Client: My target is a DUF1330 domain-containing protein from Novosphingobium, and the site is a largely helical patch of its surface. The binder is a nanobody.

Target sequence: MTDTPKGYVVAEVDVHDAEGFAAYRAAVPAVIAQFGGRYVVRGGAITGVEGGAPTGRIVIVEFPSKAQAEAFVNSAEYAPVAAIRQRTSSSRLFVVEGVEG

Starting nanobody: QVQLQESGGGLVQAGGSLRLSCAASGRTSGIAISGWYRQAPGKERELVATILRSGITAYADSVRGRFTIARDNAKNTVYLQMNSLNPEDTAVYYCNALVRIGSRREYEDYWGQGTQVTVSS

The two are predicted to dock like this:
Amino acid sequence: MTDTPKGYVVAEVDVHDAEGFAAYRAAVPAVIAQFGGRYVVRGGAITGVEGGAPTGRIVIVEFPSKAQAEAFVNSAEYAPVAAIRQRTSSSRLFVVEGVEG
Amino acid sequence: QVQLQESGGGLVQAGGSLRLSCAASGRTSGIAISGWYRQAPGKERELVATILRSGITAYADSVRGRFTIARDNAKNTVYLQMNSLNPEDTAVYYCNALVRIGSRREYEDYWGQGTQVTVSS
């Protein structure tokens, strides 16, 4: 039996208020860590291949399971931090399950 | 409604220390994040430190190791202890609170009036 598949929070974030977004960037890593998450992509360079490259930053956070990623995004701890992101950016954010490992 | 009242700013020699205080009043039970920001002349306002309701803290790189944010829930007061000050820390310092105003992710920012910190060389 392999380990539980990882869960991933995937976000595309187009920041339109950099000053306000700084508060999100400062606060969210500790909340992510509290739920066992780790960054695997955090605004790294993007090469467009087809279909158009994202205009914003790409963030991917790996969690021990999809359930744990869902617990993070739905947590009372994340809610006010998420509100900062929503007010300072246009973003898409979703949770996806990784492969069986 | 939340009101924020700042104190503790002033003039200090390089290498010195100051402690800023931000007393909150009104509907303080809804405060989810408290923070300190600063704005030097001709610069954009920048984050200095935050503290979440859970006690999680975060700091700007420029102040890490020198500044400490702390909260006294009984007094509804947030502190910024500033040590090893240098002239680049000269700015107006603003207290901020992100307050829940509704269900789910409905929040509103409240700001203090600002307090001047001047660090002389």

Consultant: The structures and changes in binding we discuss all come from computation, not experiment. Numbering runs sequentially along each chain instead of following an antibody scheme.

Client: Every replacement is in the binder. Its CDR2 residue Ser54 has no consistent contact with the target. If you tried serine 54 to glutamine, what would you anticipate for binding?

Consultant: Essentially no predicted change. Glutamine reaches the target's Glu77 without evident benefit, so the starting design stays.

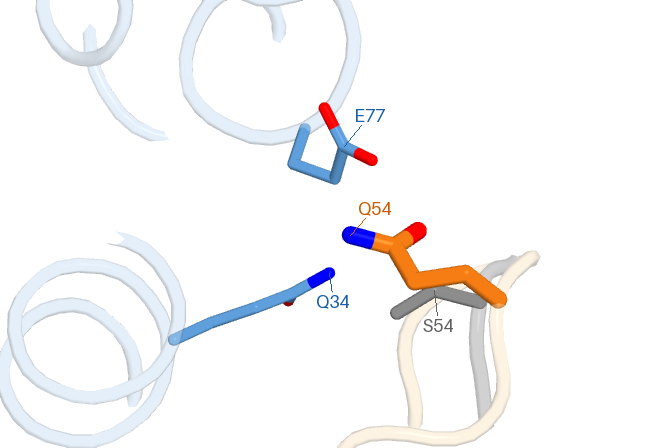
Serine 54 to glutamine near target Gln34 and Glu77, with the old side chain gray, the new one orange and target residues blue. Dashes in these pictures mark polar contacts in a single prediction; only those that persist from model to model count as bonds in the text.

Client: Tyr107, in CDR3, lies against the target's Ala79, Pro80 and Ala83. Might tyrosine 107 to asparagine make a weaker binder?

Consultant: Yes, a far weaker one is predicted, with no reliable bound arrangement. A small polar amide probably cannot cover that nonpolar patch as a ring does.

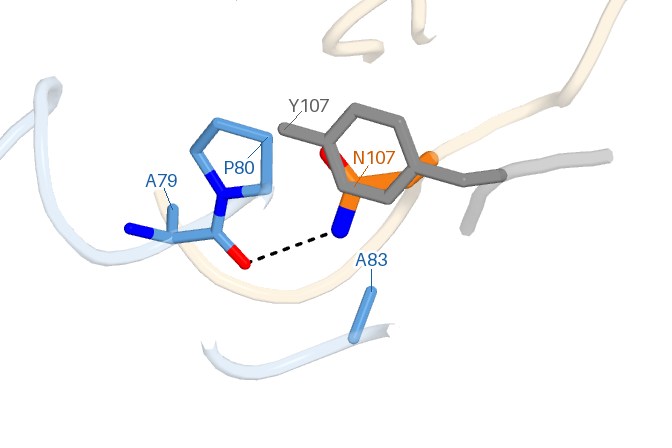
Tyrosine 107 to asparagine, with target Ala79, Pro80 and Ala83.

Client: Leu52, in CDR2, touches the target's Val81. Assess whether leucine 52 to lysine damages binding.

Consultant: It does; predicted binding suffers badly. The nanobody cannot be placed with confidence, perhaps because lysine's charge would have to shed water beside a greasy surface.

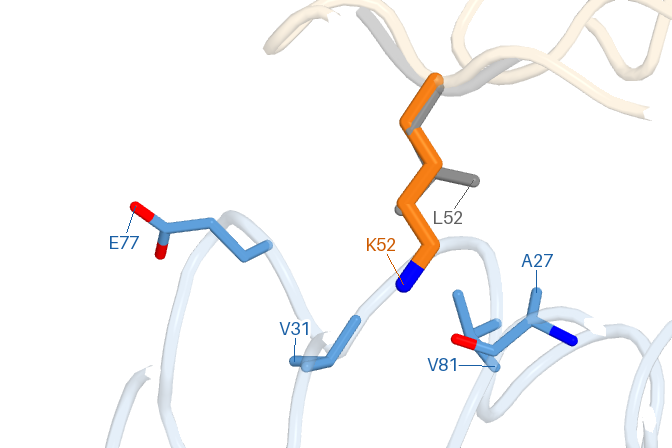
Leucine 52 to lysine, overlaid on the earlier design's pose, with target Ala27, Val31, Glu77 and Val81.

Client: In CDR1, Ile33 rests on the target's Pro80 and Val81. Does isoleucine 33 to methionine help or hurt?

Consultant: It helps predicted binding, giving a new best design so far. Methionine meets the target's Ile84 instead, while the binder's Arg45 stops packing against target Glu19. A longer, unbranched chain may reach further along this hydrophobic surface.

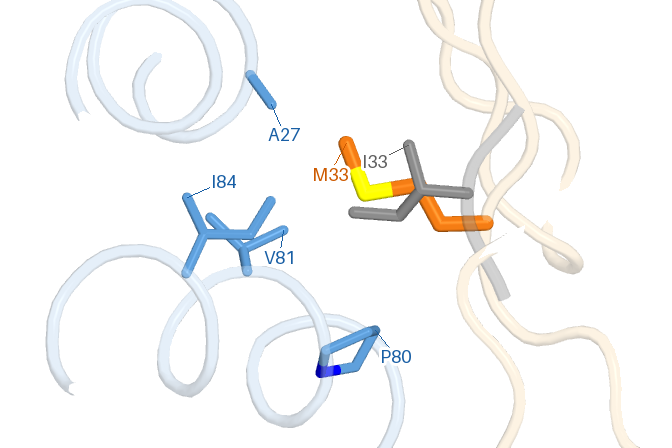
Isoleucine 33 to methionine, with target Ala27, Pro80, V81 and Ile84.

Client: On that design, CDR2's Thr50 just grazes the target's Ala27. What would you expect from threonine 50 to serine?

Consultant: About the same computed binding. Serine grazes that alanine too, suggesting that threonine's methyl group matters little. Thr50 stays.

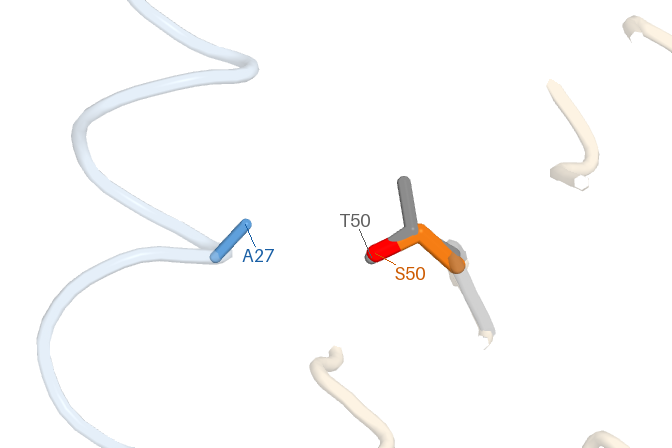
Threonine 50 to serine beside target Ala27.

Client: In CDR3, Arg104 hydrogen-bonds to the target's backbone at Val73 and Asn74 and leans on the latter, while Asp109 forms a salt bridge with target Arg87. I wonder whether arginine 104 to aspartate with aspartate 109 to serine weakens binding.

Consultant: Yes, the variant is predicted to be weaker. Asp104 makes no lasting contact, Ser109 only brushes target Arg87, and the binder's Arg105 loses its packing against target Ala79 and Ala82. The missing salt bridge is a plausible cause, but the two replacements cannot be separated here.

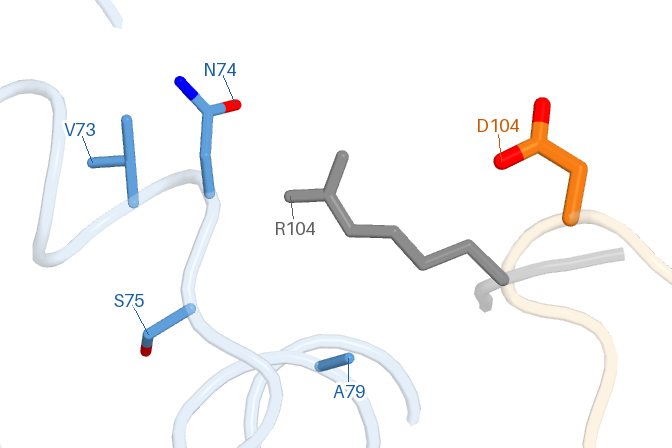
Arginine 104 to aspartate, with target Val73, Asn74, Ser75 and Ala79.

Client: With Met33 in place, the binder's Ser54 lightly touches target Glu77. Assess whether serine 54 to glutamine does damage in this setting.

Consultant: It doesn't; predicted binding improves, and Gln54 joins Met33 in the best design so far. Its longer polar side chain settles against target Glu77. That contact also appears on the starting design without a gain, so contacts don't explain the difference; Met33 may subtly alter how the nanobody sits.

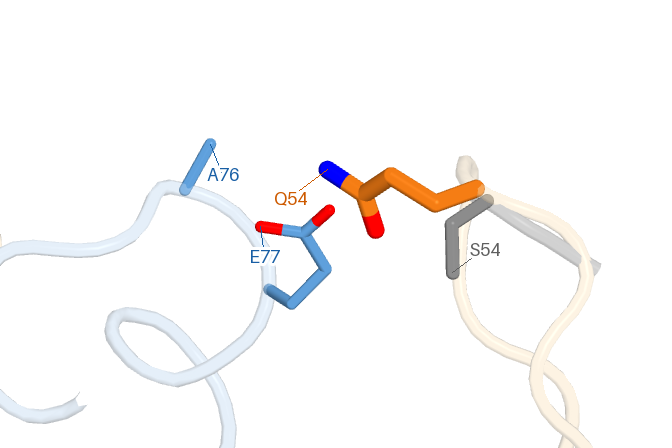
Serine 54 to glutamine, with target Ala76 and Glu77.

Client: CDR1's Ala32 sits against the target's Pro80. Does alanine 32 to tryptophan help or hurt?

Consultant: It hurts greatly in the prediction, and no dependable complex emerges. A spot that suits a methyl group probably lacks room for two fused rings.

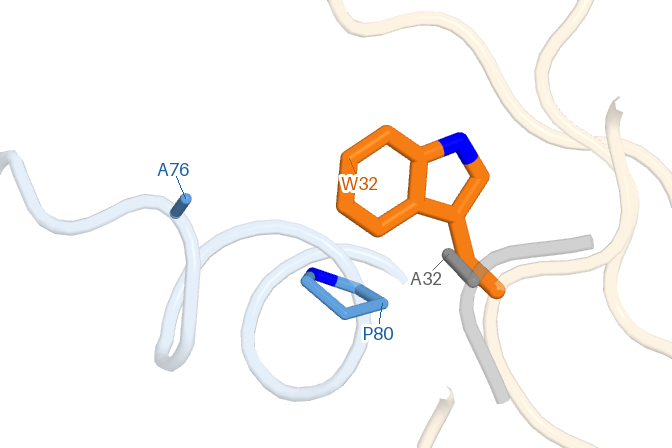
Alanine 32 to tryptophan, with target Ala76 and Pro80.

Client: CDR2's Ala58 contacts the target's Ala27. If you tried alanine 58 to valine, what would you anticipate?

Consultant: A large decline in predicted binding. Valine touches both Ala26 and Ala27 on the target, but the binder's Leu52 and Ile56 both lose target Glu77. The extra bulk may push CDR2 out of position, costing more than the added contact gives.

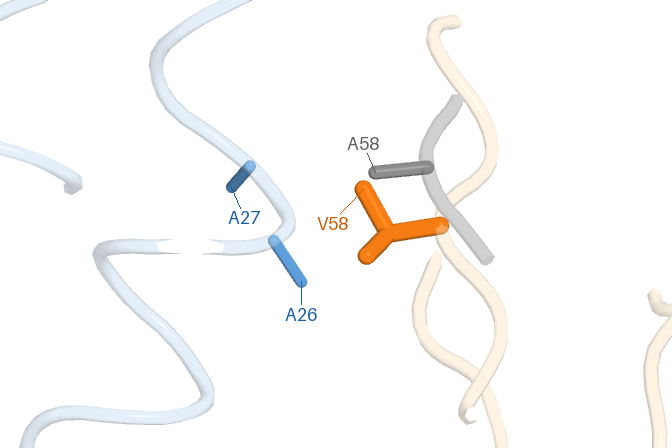
Alanine 58 to valine, with target Ala26 and Ala27.

Client: CDR2's Ile56 meets the target's Ala30, Val31, Gln34 and Glu77, and the binder's Tyr107 still covers target Ala79, Pro80 and Ala83. Could you tell me if isoleucine 56 to valine plus tyrosine 107 to valine makes a weaker binder?

Consultant: Yes, much weaker as modelled, with the binding position left uncertain. Both replacements shrink well-packed side chains, which likely leaves gaps, though neither can be blamed alone.

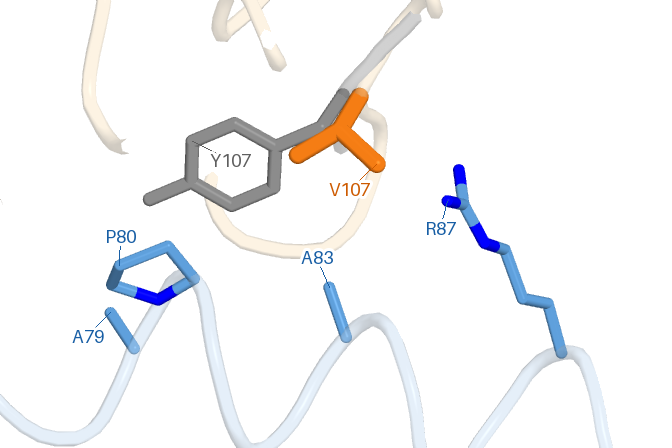
Tyrosine 107 to valine, overlaid on the earlier design's pose, with target Ala79, Pro80, Ala83 and Arg87.

Client: The binder's Asp109 pairs with target Arg87. Assess whether aspartate 109 to glutamate harms binding.

Consultant: It doesn't; computed binding is stable. Glutamate keeps the salt bridge, so the charge seems to matter more than the length. Asp109 stays.

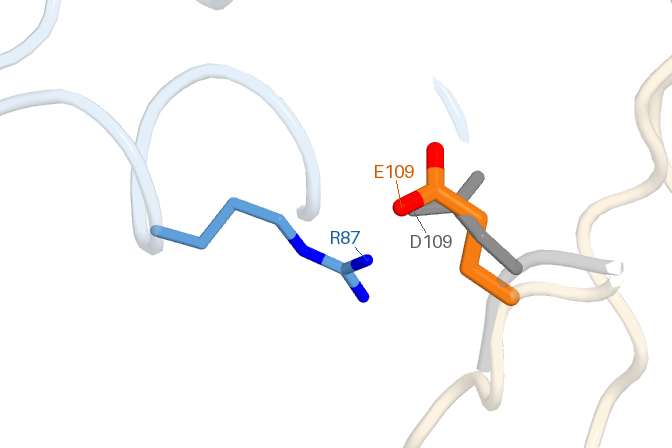
Aspartate 109 to glutamate beside target Arg87.

Client: In CDR3, Leu98 lies on the target's Pro80 and Ile84, and Tyr107 on the target's Ala79, Pro80 and Ala83. Does leucine 98 to methionine with tyrosine 107 to phenylalanine help or hurt?

Consultant: It helps, by prediction, and both enter the best design so far. Each keeps its predecessor's contacts, Phe107 adds a backbone hydrogen bond to target Arg87, and the binder's Met33 gains target Val81. A flexible methionine and a ring without its hydroxyl may let the nonpolar surfaces fit more closely, but the credit belongs to the pair.

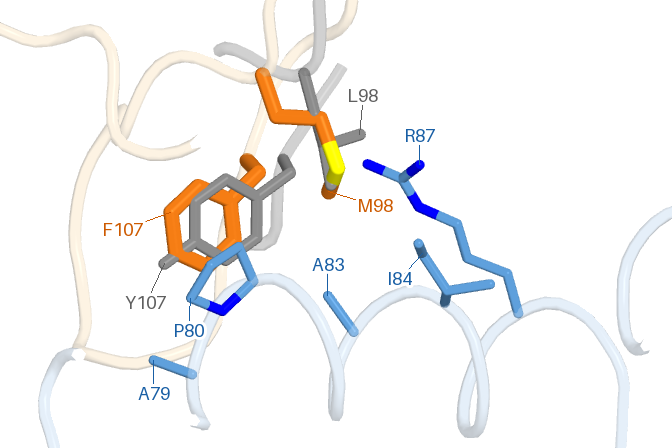
Leucine 98 to methionine and tyrosine 107 to phenylalanine, with target Ala79, Pro80, Ala83, Ile84 and Arg87.

Client: Now the binder's Ala58 touches target Ala27, and its Arg104 hydrogen-bonds to target Asn74. What would you expect from alanine 58 to arginine with arginine 104 to serine?

Consultant: A steep drop in predicted binding, without a trustworthy bound structure. Since even valine fares poorly at 58, crowding by arginine is the likelier cause, although Ser104 may contribute.

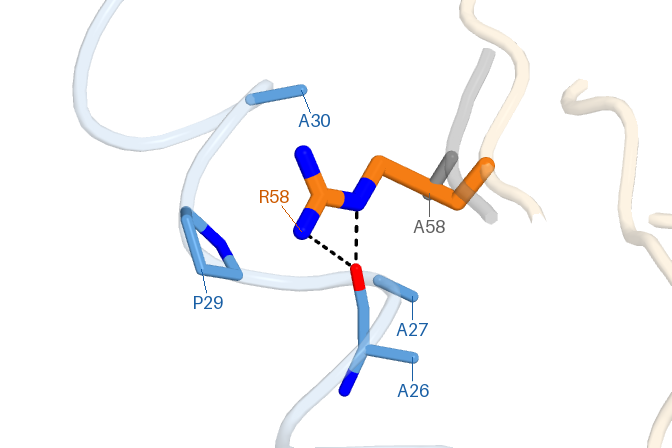
Alanine 58 to arginine, with target Ala26, Ala27, Pro29 and Ala30.

Client: The binder's Leu52 now rests against target Glu77. Might leucine 52 to tryptophan weaken binding?

Consultant: Yes, it is predicted to be far weaker. Tryptophan reaches the target's Ala27, Pro80, Val81 and Ile84, yet the binder's Met33 loses target Ile84 and its Phe107 loses the hydrogen bond to target Arg87. The big ring seems to win its contacts by displacing other parts of the interface.

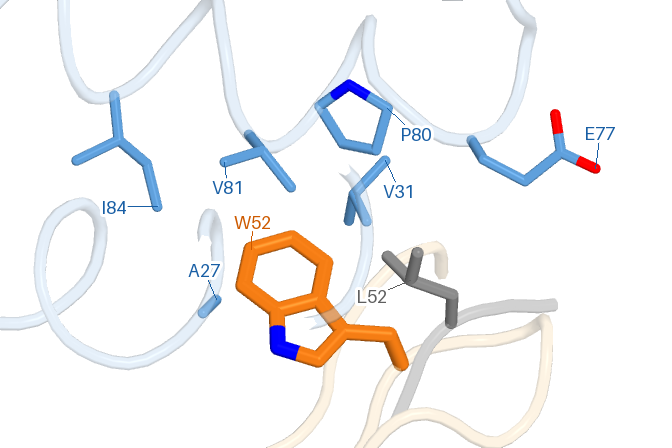
Leucine 52 to tryptophan, with target Ala27, Val31, Glu77, Pro80, Val81 and Ile84.

Client: The binder's Ala58 still meets target Ala27, and its Phe107 covers target Ala79, Pro80 and Ala83 while bonding to Arg87. Assess whether alanine 58 to leucine with phenylalanine 107 to tryptophan damages binding.

Consultant: It does; modelled binding suffers severely, and no convincing placement remains. Leucine probably overfills position 58, so this variant cannot tell us whether tryptophan alone would fit at 107.

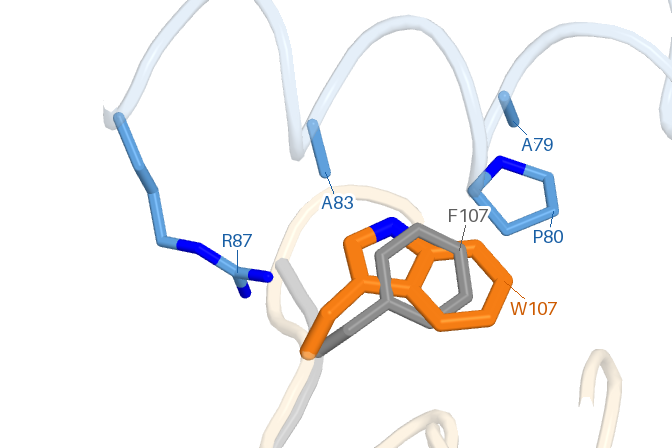
Phenylalanine 107 to tryptophan, with target Ala79, Pro80, Ala83 and Arg87.

Client: The binder's Met33 nestles against target Pro80, Val81 and Ile84, and its Asp109 pairs with target Arg87. Does methionine 33 to glutamine with aspartate 109 to arginine help or hurt?

Consultant: It hurts predicted binding a great deal, leaving the complex poorly defined. Glutamine brings a polar group to a hydrophobic patch, and arginine sets one positive charge against another. Either or both could be responsible.

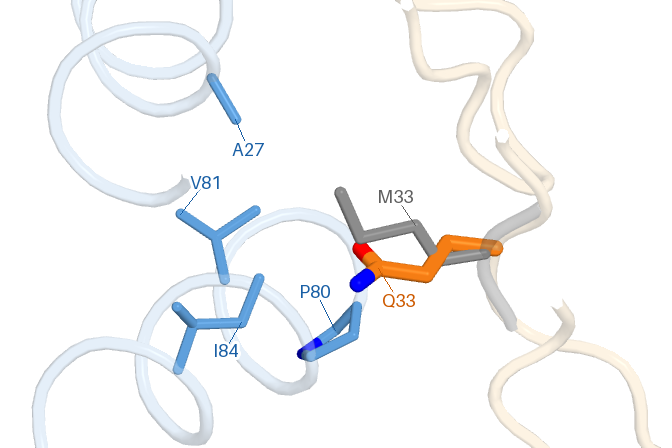
Methionine 33 to glutamine, overlaid on the earlier design's pose, with target Ala27, Pro80, Val81 and Ile84.

Client: With Met98 and Phe107 in the binder, its Asp109 still bridges to target Arg87. What would you anticipate from aspartate 109 to glutamate here?

Consultant: Essentially no change in the prediction. The salt bridge holds, and framework Tyr37 picks up target Ala23. The binder's Met98 trades target Pro80 and Ile84 for Arg87, and its Arg105 leaves target Ala79. These shifts may cancel out, and Asp109 is kept.

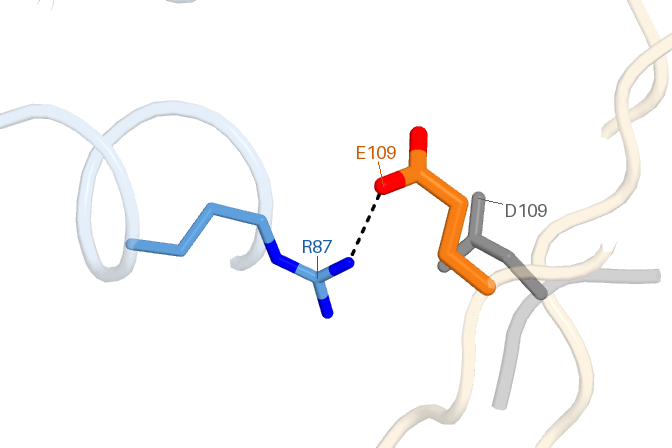
Aspartate 109 to glutamate, shown with target Arg87.

Client: The binder's Arg104 hydrogen-bonds to target Asn74. I wonder if arginine 104 to tyrosine makes a weaker binder.

Consultant: Not weaker, just equivalent as computed. Tyrosine bonds to the backbone of target Val73 instead, suggesting that a positive charge is not essential here. Arg104 stays.

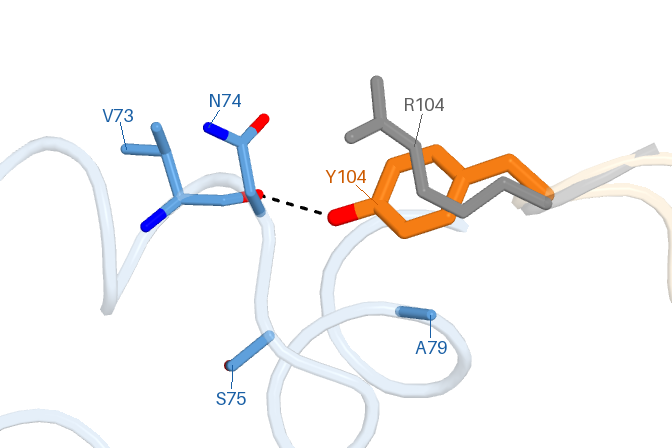
Arginine 104 to tyrosine, with target Val73, Asn74, Ser75 and Ala79.

Client: CDR3's Arg105 hydrogen-bonds to the backbone of target Val73, touches target Ala79 and Ala82, and sits near the target's positive Arg85. Assess whether arginine 105 to asparagine damages binding.

Consultant: It doesn't; predicted binding holds steady, and Arg105 is retained. Asparagine only skims the target's Ala79 and Ala83. Relief from charge repulsion may offset the lost contacts.

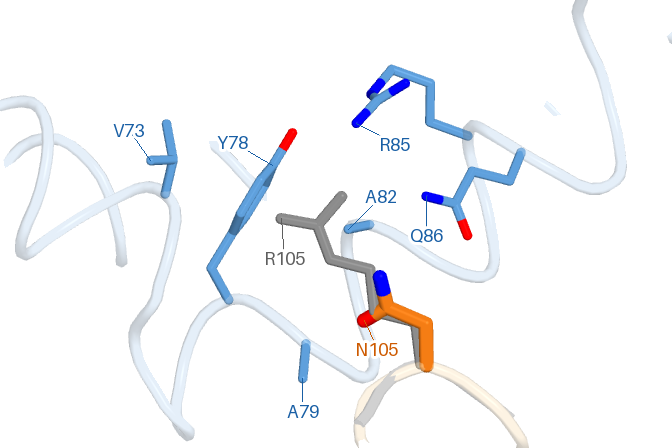
Arginine 105 to asparagine, with target Val73, Tyr78, Ala79, Ala82, Arg85 and Gln86.

Client: Which design comes out best overall?

Consultant: The one combining isoleucine 33 to methionine, serine 54 to glutamine, leucine 98 to methionine and tyrosine 107 to phenylalanine. Its predicted binding is far better than the starting design's, and its interface is modelled with confidence.

Final nanobody: QVQLQESGGGLVQAGGSLRLSCAASGRTSGIAMSGWYRQAPGKERELVATILRQGITAYADSVRGRFTIARDNAKNTVYLQMNSLNPEDTAVYYCNAMVRIGSRREFEDYWGQGTQVTVSS

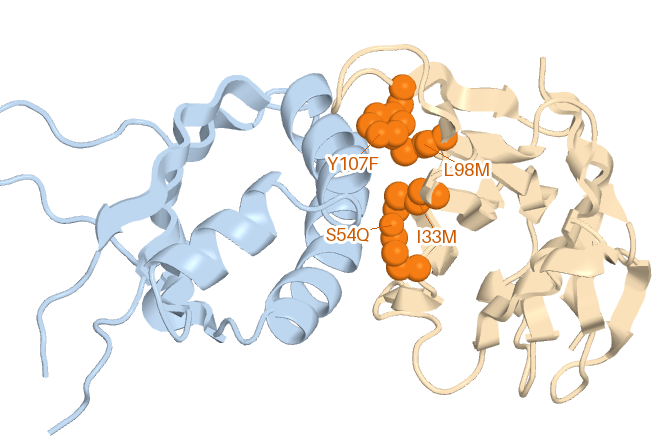
The whole final complex, with the target pale blue, the binder pale orange and the side chains that differ from the start as orange spheres.

Client: So what does this target want from a binder?

Consultant: The predictions favor close nonpolar cover of the target helix bearing Ala79, Pro80, Val81, Ala83 and Ile84. The binder supplies it with methionine at 33, and with methionine at 98 and phenylalanine at 107, whose benefit is seen only together. In CDR2, they favor medium-sized hydrophobic residues at 52 and 56 and, once Met33 is present, glutamine at 54 against target Glu77. An acidic residue at binder position 109, either aspartate or glutamate, suits target Arg87. Binder positions 104 and 105 look more forgiving, accepting tyrosine and asparagine respectively.

The predictions also favor keeping binder positions 32 and 58 as small as alanine. They argue against lysine or tryptophan at 52 and a small side chain at 107, and, on the evidence of paired replacements only, against a polar residue at 33 or losing the acid at 109. Added bulk can touch more of this target and still lower expected binding when it costs other residues their contacts.